# Designing a nanobody against CutA

The target was the divalent-cation tolerance protein CutA, from the Bacteroidota/Chlorobiota group.

Target sequence: MIASSVAIVITSFPDSEVASEVVNTLVAENLAACGTISGPSRSIYRWKGEVVQENEHTIILKTHQQCVTKLVNRLTTLHPYEVPEVLVFPAQSAAEGYESWVTSQCSRQFPTDPGSD

Starting nanobody, numbered sequentially along its chain, as is the target: QVQLVQSGGGLVQAGGSLRLSCAASVRVDKIYLMGWYRQAPGKQRELVADIRYLGRINYADSGKGRFTISRDNAKNTVYLQMNRLKPEDTAVYYCHALRYLPGREEAWGQGTQVTVSS

Co-folded model of the target and the binder:
Amino acid sequence: MIASSVAIVITSFPDSEVASEVVNTLVAENLAACGTISGPSRSIYRWKGEVVQENEHTIILKTHQQCVTKLVNRLTTLHPYEVPEVLVFPAQSAAEGYESWVTSQCSRQFPTDPGSD
Amino acid sequence: QVQLVQSGGGLVQAGGSLRLSCAASVRVDKIYLMGWYRQAPGKQRELVADIRYLGRINYADSGKGRFTISRDNAKNTVYLQMNRLKPEDTAVYYCHALRYLPGREEAWGQGTQVTVSS
Repeated sequence: MIASSVAIVITSFPDSEVASEVVNTLVAENLAACGTISGPSRSIYRWKGEVVQENEHTIILKTHQQCVTKLVNRLTTLHPYEVPEVLVFPAQSAAEGYESWVTSQCSRQFPTDPGSD
Repeated sequence: QVQLVQSGGGLVQAGGSLRLSCAASVRVDKIYLMGWYRQAPGKQRELVADIRYLGRINYADSGKGRFTISRDNAKNTVYLQMNRLKPEDTAVYYCHALRYLPGREEAWGQGTQVTVSS
């Protein structure tokens, strides 16, 4: 099966306001077509030898496959965590109109090397 | 563990100025949130000002317009400049840091007394 050109990026933030600021930046820079901020959520994980629980906000970004590298790099730079969760998934399929819309929102950031015109 | 070492403070006449310093054992531009709290005798500890890792600053109303928080990444230090000090600013001032690695780490400085005489 051939996956869509749409990619999904999942990350977690400690605060919804900071998450909104970063998602706004990524969308404004055409690195993501949109982002959904969910939460608060309870994250459970091991840290310094103990199982801990923290409230976090899950962010789901939608972008074009050709923008994934730029998006991940920018997100990592803007991320409040030193070792952030950043997971990339290809969409198995996407509705044609949505796929076209994602492409249109991200095409400004498509790689141009070589022979761009 | 983040270590926070405070300096500054002391006795000043009303209308005077002081600058508090807080040096961190890690890069301050990697600390999610750093700020200043104060506690007067018999009162709860209250926020004065904080600065986030991307530079967004928040001021509590009590010091707004008189206090300025700043960050010097080269010196790993956060400052609180306090101008036009009033007797009601008398308190112990604490530096605070919140850091995510992903694990959450929180640290407080040792506190410094600020006394404003009328």

All structures and outcomes here were computed rather than measured, so every statement about binding is a prediction.

## CDR3 and the strands around target Trp47

Trial 1 made G103A and R104K in CDR3, and ranked about level with the starting design. The binder's Ala103 rested against target Trp47 and made a backbone hydrogen bond to target Tyr45, residues the glycine had only grazed. Lys104, however, gave up most of the arginine's contact with target Glu54. Neither edit was kept.

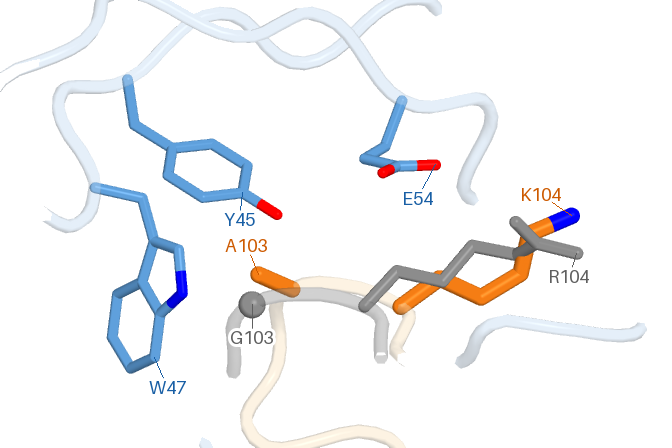
G103A and R104K near target Tyr45, Trp47 and Glu54, with old side chains in gray, new ones in orange and target residues in blue. In every panel, a dashed line is a polar contact in that particular model; the text goes by what most predictions agree on, which may be fewer bonds.

Trial 2, P102R, ranked better and became the incumbent. The binder's proline had leaned on target Trp47, whereas the arginine lay against target Tyr45 and formed a salt bridge with target Glu56. A long, positively charged side chain probably suits this strand surface, where an aromatic ring sits beside acidic groups.

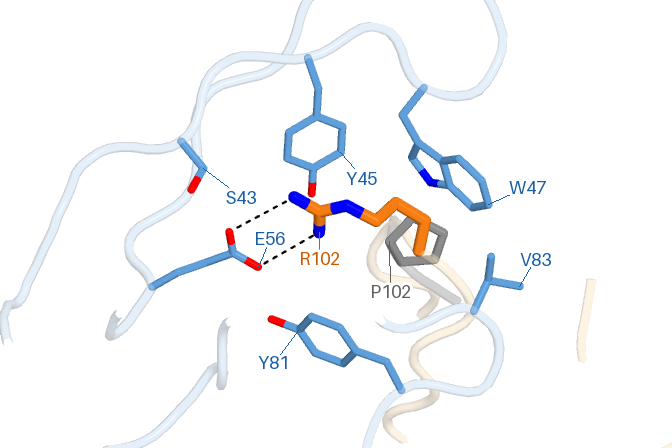
P102R with target Tyr45, Trp47 and Glu56.

## The CDR2 edge and target Lys48

Trial 3 combined Y53F in CDR2 with E105D in CDR3, and ranked far worse. Without a hydroxyl, the binder's Phe53 stayed against target Leu78, His79 and Pro80 but lost the tyrosine's hydrogen bond to the Leu78 backbone. The shorter Asp105 let go of target Lys48, and binder Arg52 lost its salt bridge to target Glu21.

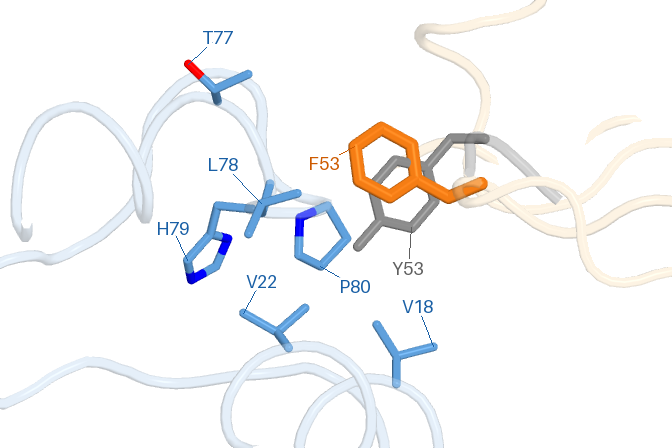
Y53F beside target Val18, Leu78, His79 and Pro80.

In trial 4, E105D alone ranked worse. This time the binder's aspartate kept the salt bridge to target Lys48, but not the glutamate's packing against that side chain. Binder Arg52 again parted from target Glu21. The drop was smaller than in trial 3, suggesting that Y53F had added to the cost there.

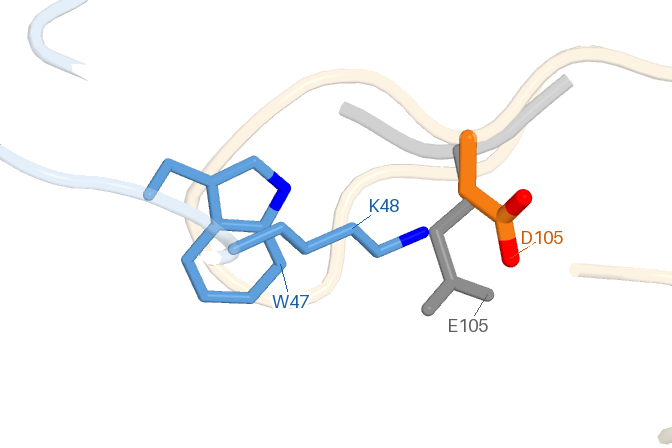
E105D near target Trp47 and Lys48.

Trial 5 tried E105L, which was expected to make little difference and was not kept. The binder's leucine traded the salt bridge for nonpolar contact with target Trp47 and Lys48. Taken with the aspartate result, this suggests that packing here mattered at least as much as charge.

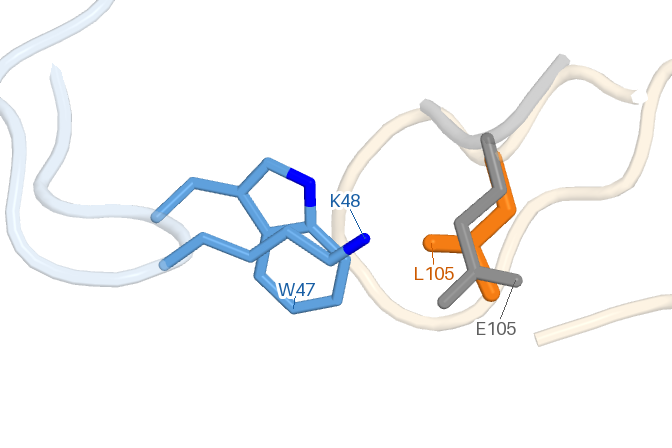
E105L alongside target Trp47 and Lys48.

## The helix face and the loop at target Glu82

Trial 6 brought together R56F, Y100R and L101I, and ranked better. In CDR2, the binder's Phe56 replaced salt bridges to target Glu17 and Glu21 with packing against Glu17 and Val18 on the helix. Binder Arg52 now paired with target Asp15 and Glu17.

In CDR3, Arg100 gave up the tyrosine's contact with target Pro14, but gained a salt bridge to target Glu54 and a hydrogen bond to target Tyr81. The binder's Ile101, like the leucine, touched target Trp47 and hydrogen-bonded backbone to backbone with target Glu82 and Val83. No single edit could be credited, and all three entered the incumbent.

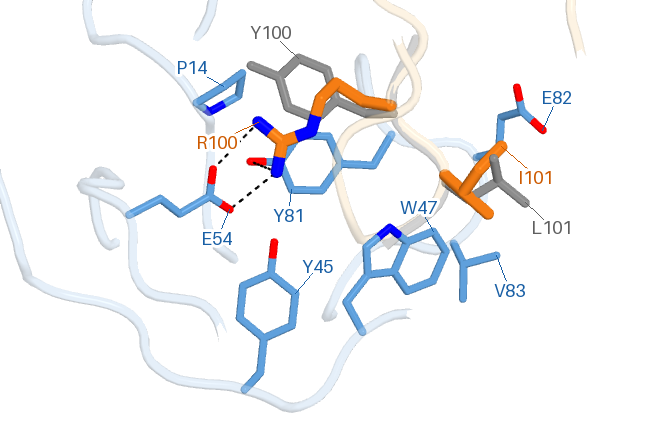
Y100R and L101I among target Trp47, Glu54, Tyr81, Glu82 and Val83.

Trial 7, with I101V and G103I, ranked far worse. The complex could not be modelled reliably, so there were no new contacts to read. Valine shortened the binder side chain that met target Trp47, while isoleucine put a branched group in place of a flexible glycine. Either could have disturbed the loop.

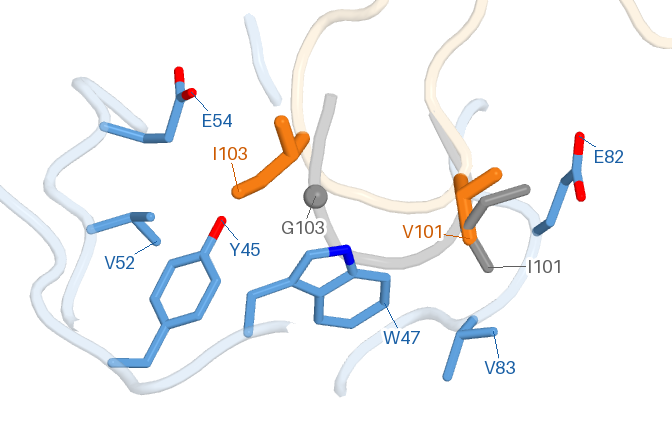
I101V and G103I near target Tyr45, Trp47, Glu82 and Val83.

The CDR2 edits of trial 8, Y53T and L54F, were expected to help, and both joined the incumbent. The binder's Thr53 only brushed target Val18 and Pro80, surrendering the tyrosine's hydrogen bonds to the backbone of target Leu78 and His79. But where binder Leu54 had reached only target Glu21, Phe54 also covered Val18, Val22 and Leu78. The ring seems to have taken over this largely hydrophobic patch, perhaps with room made by its smaller neighbor.

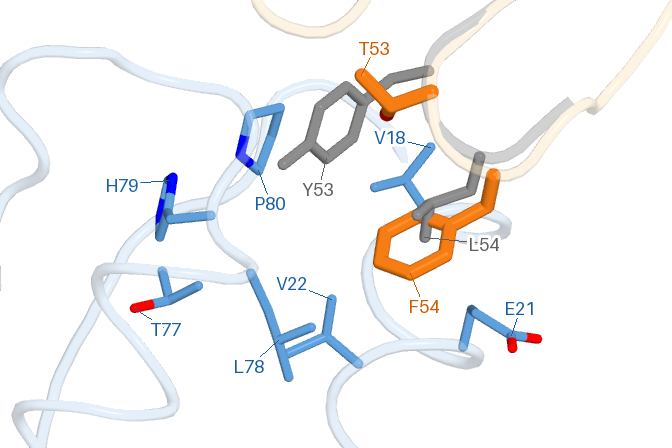
Y53T and L54F against target Val18, Glu21, Val22, Leu78 and Pro80.

## The acidic patches at target Asp15 and Glu54

Trial 9 introduced F56Y, R100E and G103V, and ranked far below the incumbent. No dependable binding position emerged. The binder's Arg100 had by now been pairing with both target Glu54 and Glu56, so a glutamate there would plausibly be repelled. The added hydroxyl at 56 and the branching at 103 may also have contributed.

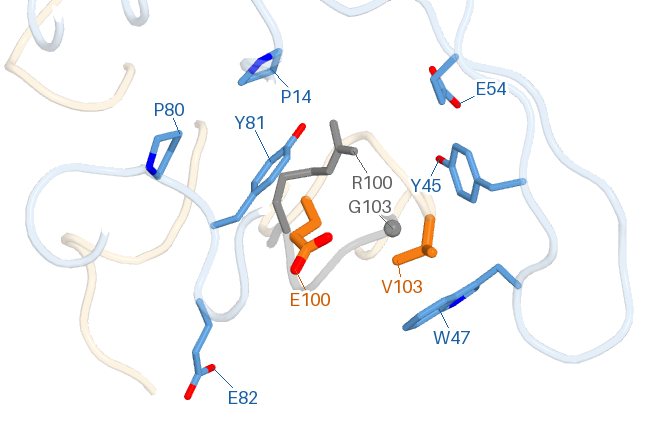
R100E and G103V near target Tyr45, Trp47, Glu54 and Tyr81.

In trial 10, T53W, I101M and R102M together ranked far worse. The binder's Trp53 gained contact with target Leu78, His79 and Pro80, but Met101 lost the backbone hydrogen bonds to target Glu82 and Val83. Met102 settled against target Trp47 and Val83, unable to replace the arginine's salt bridges to target Glu54 and Glu56. Binder Arg52 lost its salt bridges too, and the new packing apparently did not make up for these polar losses.

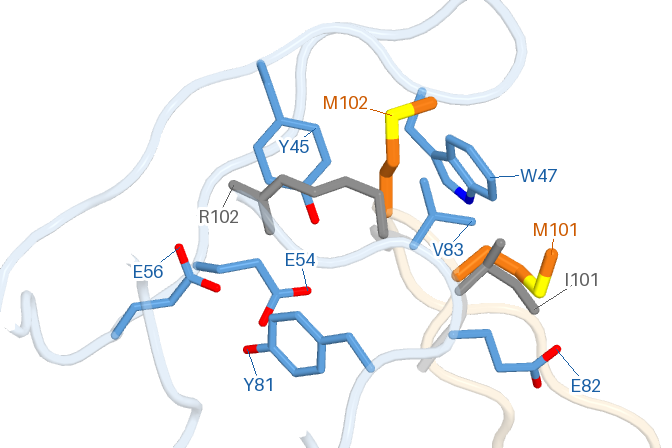
R102M and I101M with target Trp47, Glu54, Glu56, Glu82 and Val83.

Trial 11 made R52L, F54Y and R102G, a set expected to hurt badly. The model could not place this binder with confidence. The edits removed positive charges facing both acidic patches and added a hydroxyl to the ring on the hydrophobic patch, so there were several possible causes.

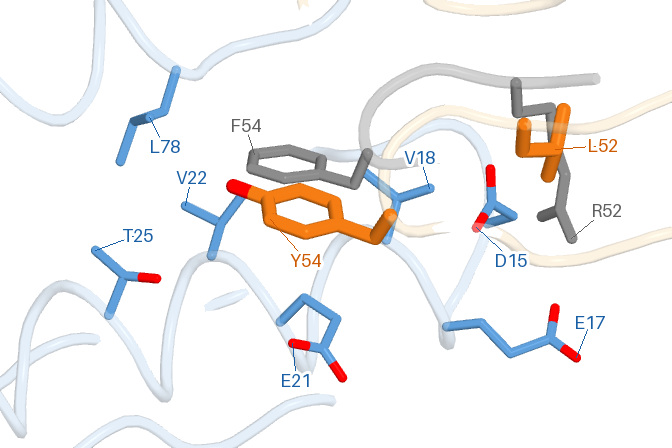
F54Y and R52L near target Asp15, Glu17, Val18, Val22 and Leu78.

Trial 12 paired T53A with R100G and ranked much worse. The binder's Ala53 touched target Val18, but Gly100 lost the salt bridges to target Glu54 and Glu56 and scarcely met target Tyr81 or Glu82. The backbone hydrogen bonds from binder residues 100 and 101 also disappeared. The arginine may therefore have helped hold the loop in place, though its removal was not tested alone.

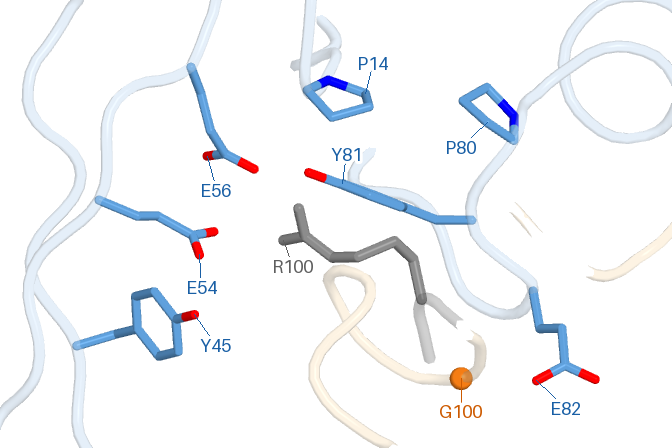
R100G near target Glu54, Glu56, Tyr81 and Glu82.

On its own, R52S ranked far worse in trial 13. The binder's arginine had bridged to target Asp15 and Glu17, while the short, neutral serine made no lasting contact. Binder Phe56 also slipped away from target Glu17 and Glu21. This points to Arg52 as an anchor that supports the neighboring CDR2 packing.

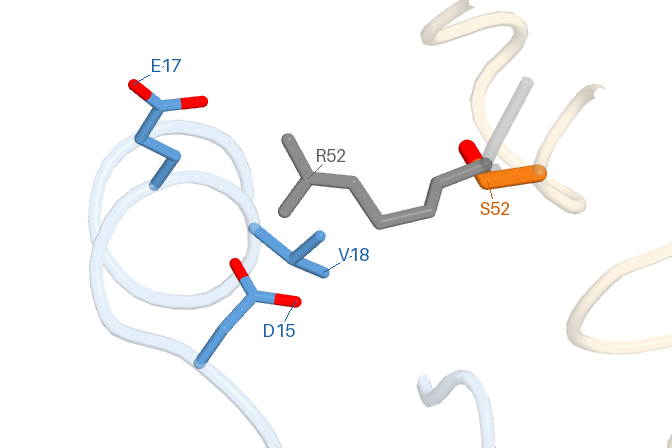
R52S facing target Asp15, Glu17 and Val18.

## The CDR3 tip and the CDR2 aromatics

Trial 14, R102W with G103N, was expected to hurt substantially. The binder's Trp102 stayed on target Tyr45 but had no charge to offer target Glu54 and Glu56. Asn103 reached target Trp47, while binder Ile101 and Arg104 lost their hold on it. Aromatic contact did not appear to be enough at 102, although the asparagine may share the blame.

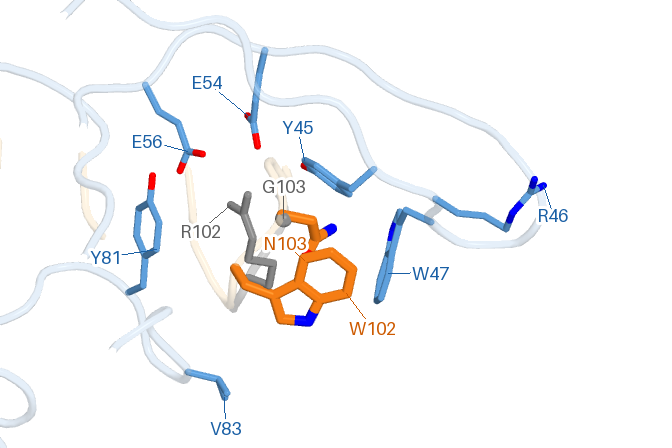
R102W and G103N among target Tyr45, Trp47, Glu54 and Glu56.

Trial 15 tested I101N, which ranked worse. The binder's asparagine still touched target Trp47 and Val83 and hydrogen-bonded to the Val83 backbone, but lost the isoleucine's packing and backbone pairing with target Glu82. Binder Arg100 and Arg102 both left target Glu54, though Arg102 found target Glu85. A nonpolar side chain probably seats the loop better between the tryptophan and valine.

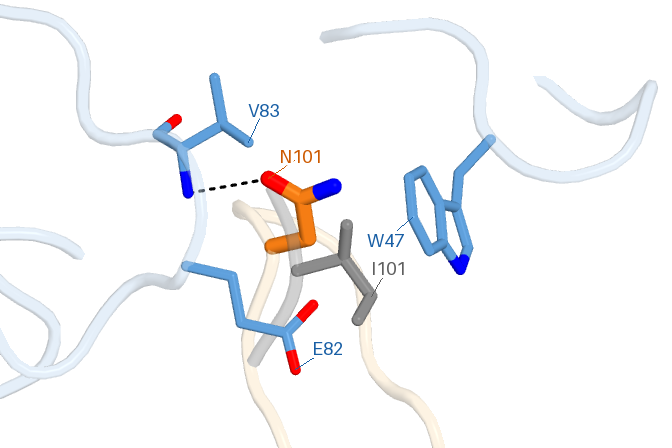
I101N beside target Trp47, Glu82 and Val83.

With R52T and F56L, trial 16 ranked far worse. The binder's Thr52, like the earlier serine, found no stable partner in place of target Asp15 and Glu17. Leu56 kept contact with target Glu17 and Val18 but not Glu21. Since losing Arg52 had already been costly alone, this result said little about the leucine.

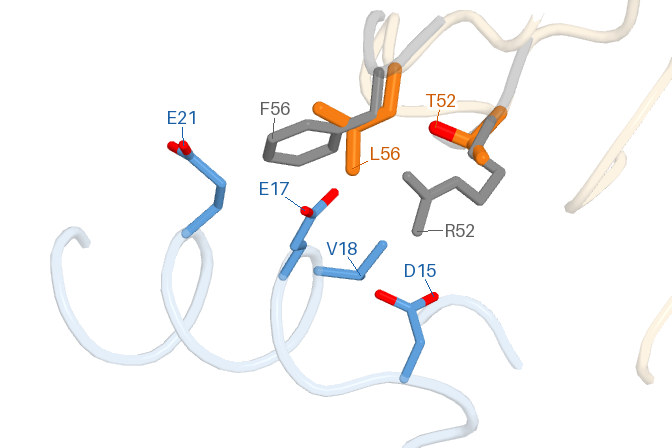
F56L and R52T near target Asp15, Glu17, Val18 and Glu21.

Trial 17 made F54W and G103W, and fell far behind the incumbent in rank. Its placement on the target was too uncertain to interpret. Tryptophan may have overfilled the patch occupied by binder Phe54, or crowded the CDR3 tip near target Tyr45 and Trp47.

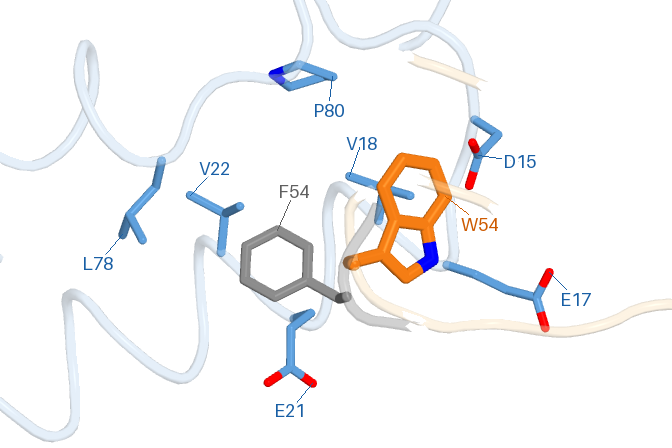
F54W, with the variant laid onto the earlier design's pose, near target Val18, Glu21, Val22 and Leu78.

In trial 18, R102K ranked about the same, and the incumbent kept its arginine. The binder's lysine preserved the contact with target Tyr45 and the salt bridge to target Glu56, though not the one to target Glu54. Those shared contacts, also gained in trial 2, seem to be what this position mainly contributed.

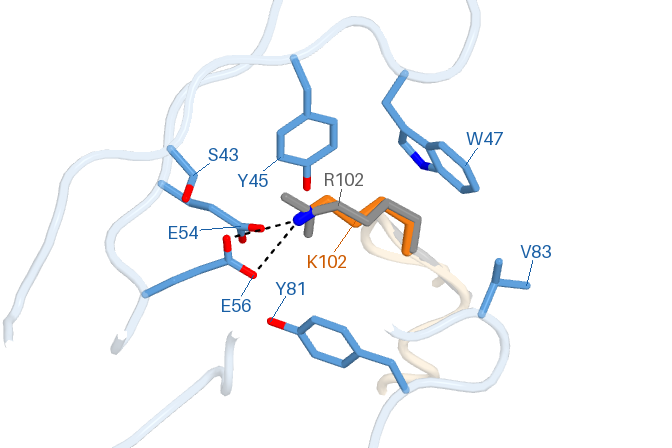
R102K with target Tyr45, Glu54 and Glu56.

## CDR1 and the CDR3 tip

Trial 19 combined Y32R, R102H and G103I, and ranked far worse. No trustworthy complex was obtained. In CDR1, the binder's Tyr32 had rested on target Pro14 and Pro80 and hydrogen-bonded to target Asp15, a fit that arginine might not reproduce. Histidine at 102 is shorter than arginine and mostly uncharged, and position 103 was again enlarged. These effects could not be separated.

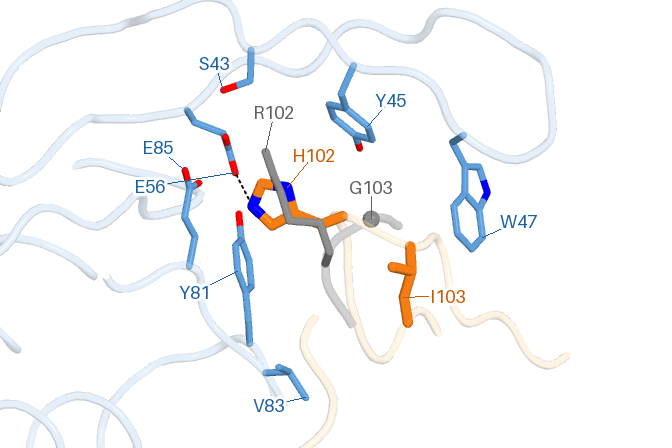
R102H and G103I near target Tyr45, Trp47 and Glu56.

## What the target wants from a binder

The best design was the incumbent from trial 8, carrying Y53T, L54F, R56F, Y100R, L101I and P102R. It ranked far better than the start, with moderate confidence in its predicted interface.

Final nanobody: QVQLVQSGGGLVQAGGSLRLSCAASVRVDKIYLMGWYRQAPGKQRELVADIRTFGFINYADSGKGRFTISRDNAKNTVYLQMNRLKPEDTAVYYCHALRRIRGREEAWGQGTQVTVSS

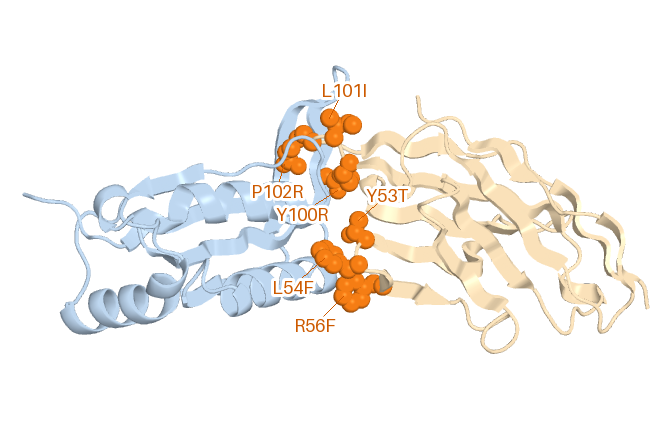
The whole final complex, with the target in pale blue, the binder in pale orange and side chains that differ from the start as orange spheres.

The predictions favor long, positively charged side chains facing the target's acidic patches. Binder position 52 wants arginine for target Asp15 and Glu17, and position 102 takes arginine or lysine for target Tyr45 and Glu56. Arginine at 100, reaching target Glu54, Glu56 and Tyr81, also looks useful, though it was only changed alongside other edits.

Around those charges, the models favor nonpolar packing. Binder Phe54 and Phe56, each introduced with other edits, covered the target helix around Val18, and Tyr32 met target Pro14 and Pro80. A nonpolar residue such as isoleucine at binder position 101 suits target Trp47, with its backbone paired to target Glu82 and Val83. At binder position 105, glutamate and leucine served about equally beside target Lys48.

The predictions argue most directly against serine at binder position 52, asparagine at 101 and aspartate at 105. Removing the positive charge at 100 or 102 from the incumbent, or going larger than alanine at 103, always coincided with a large drop. Those changes came only in combinations, so they call for caution without being firm rules.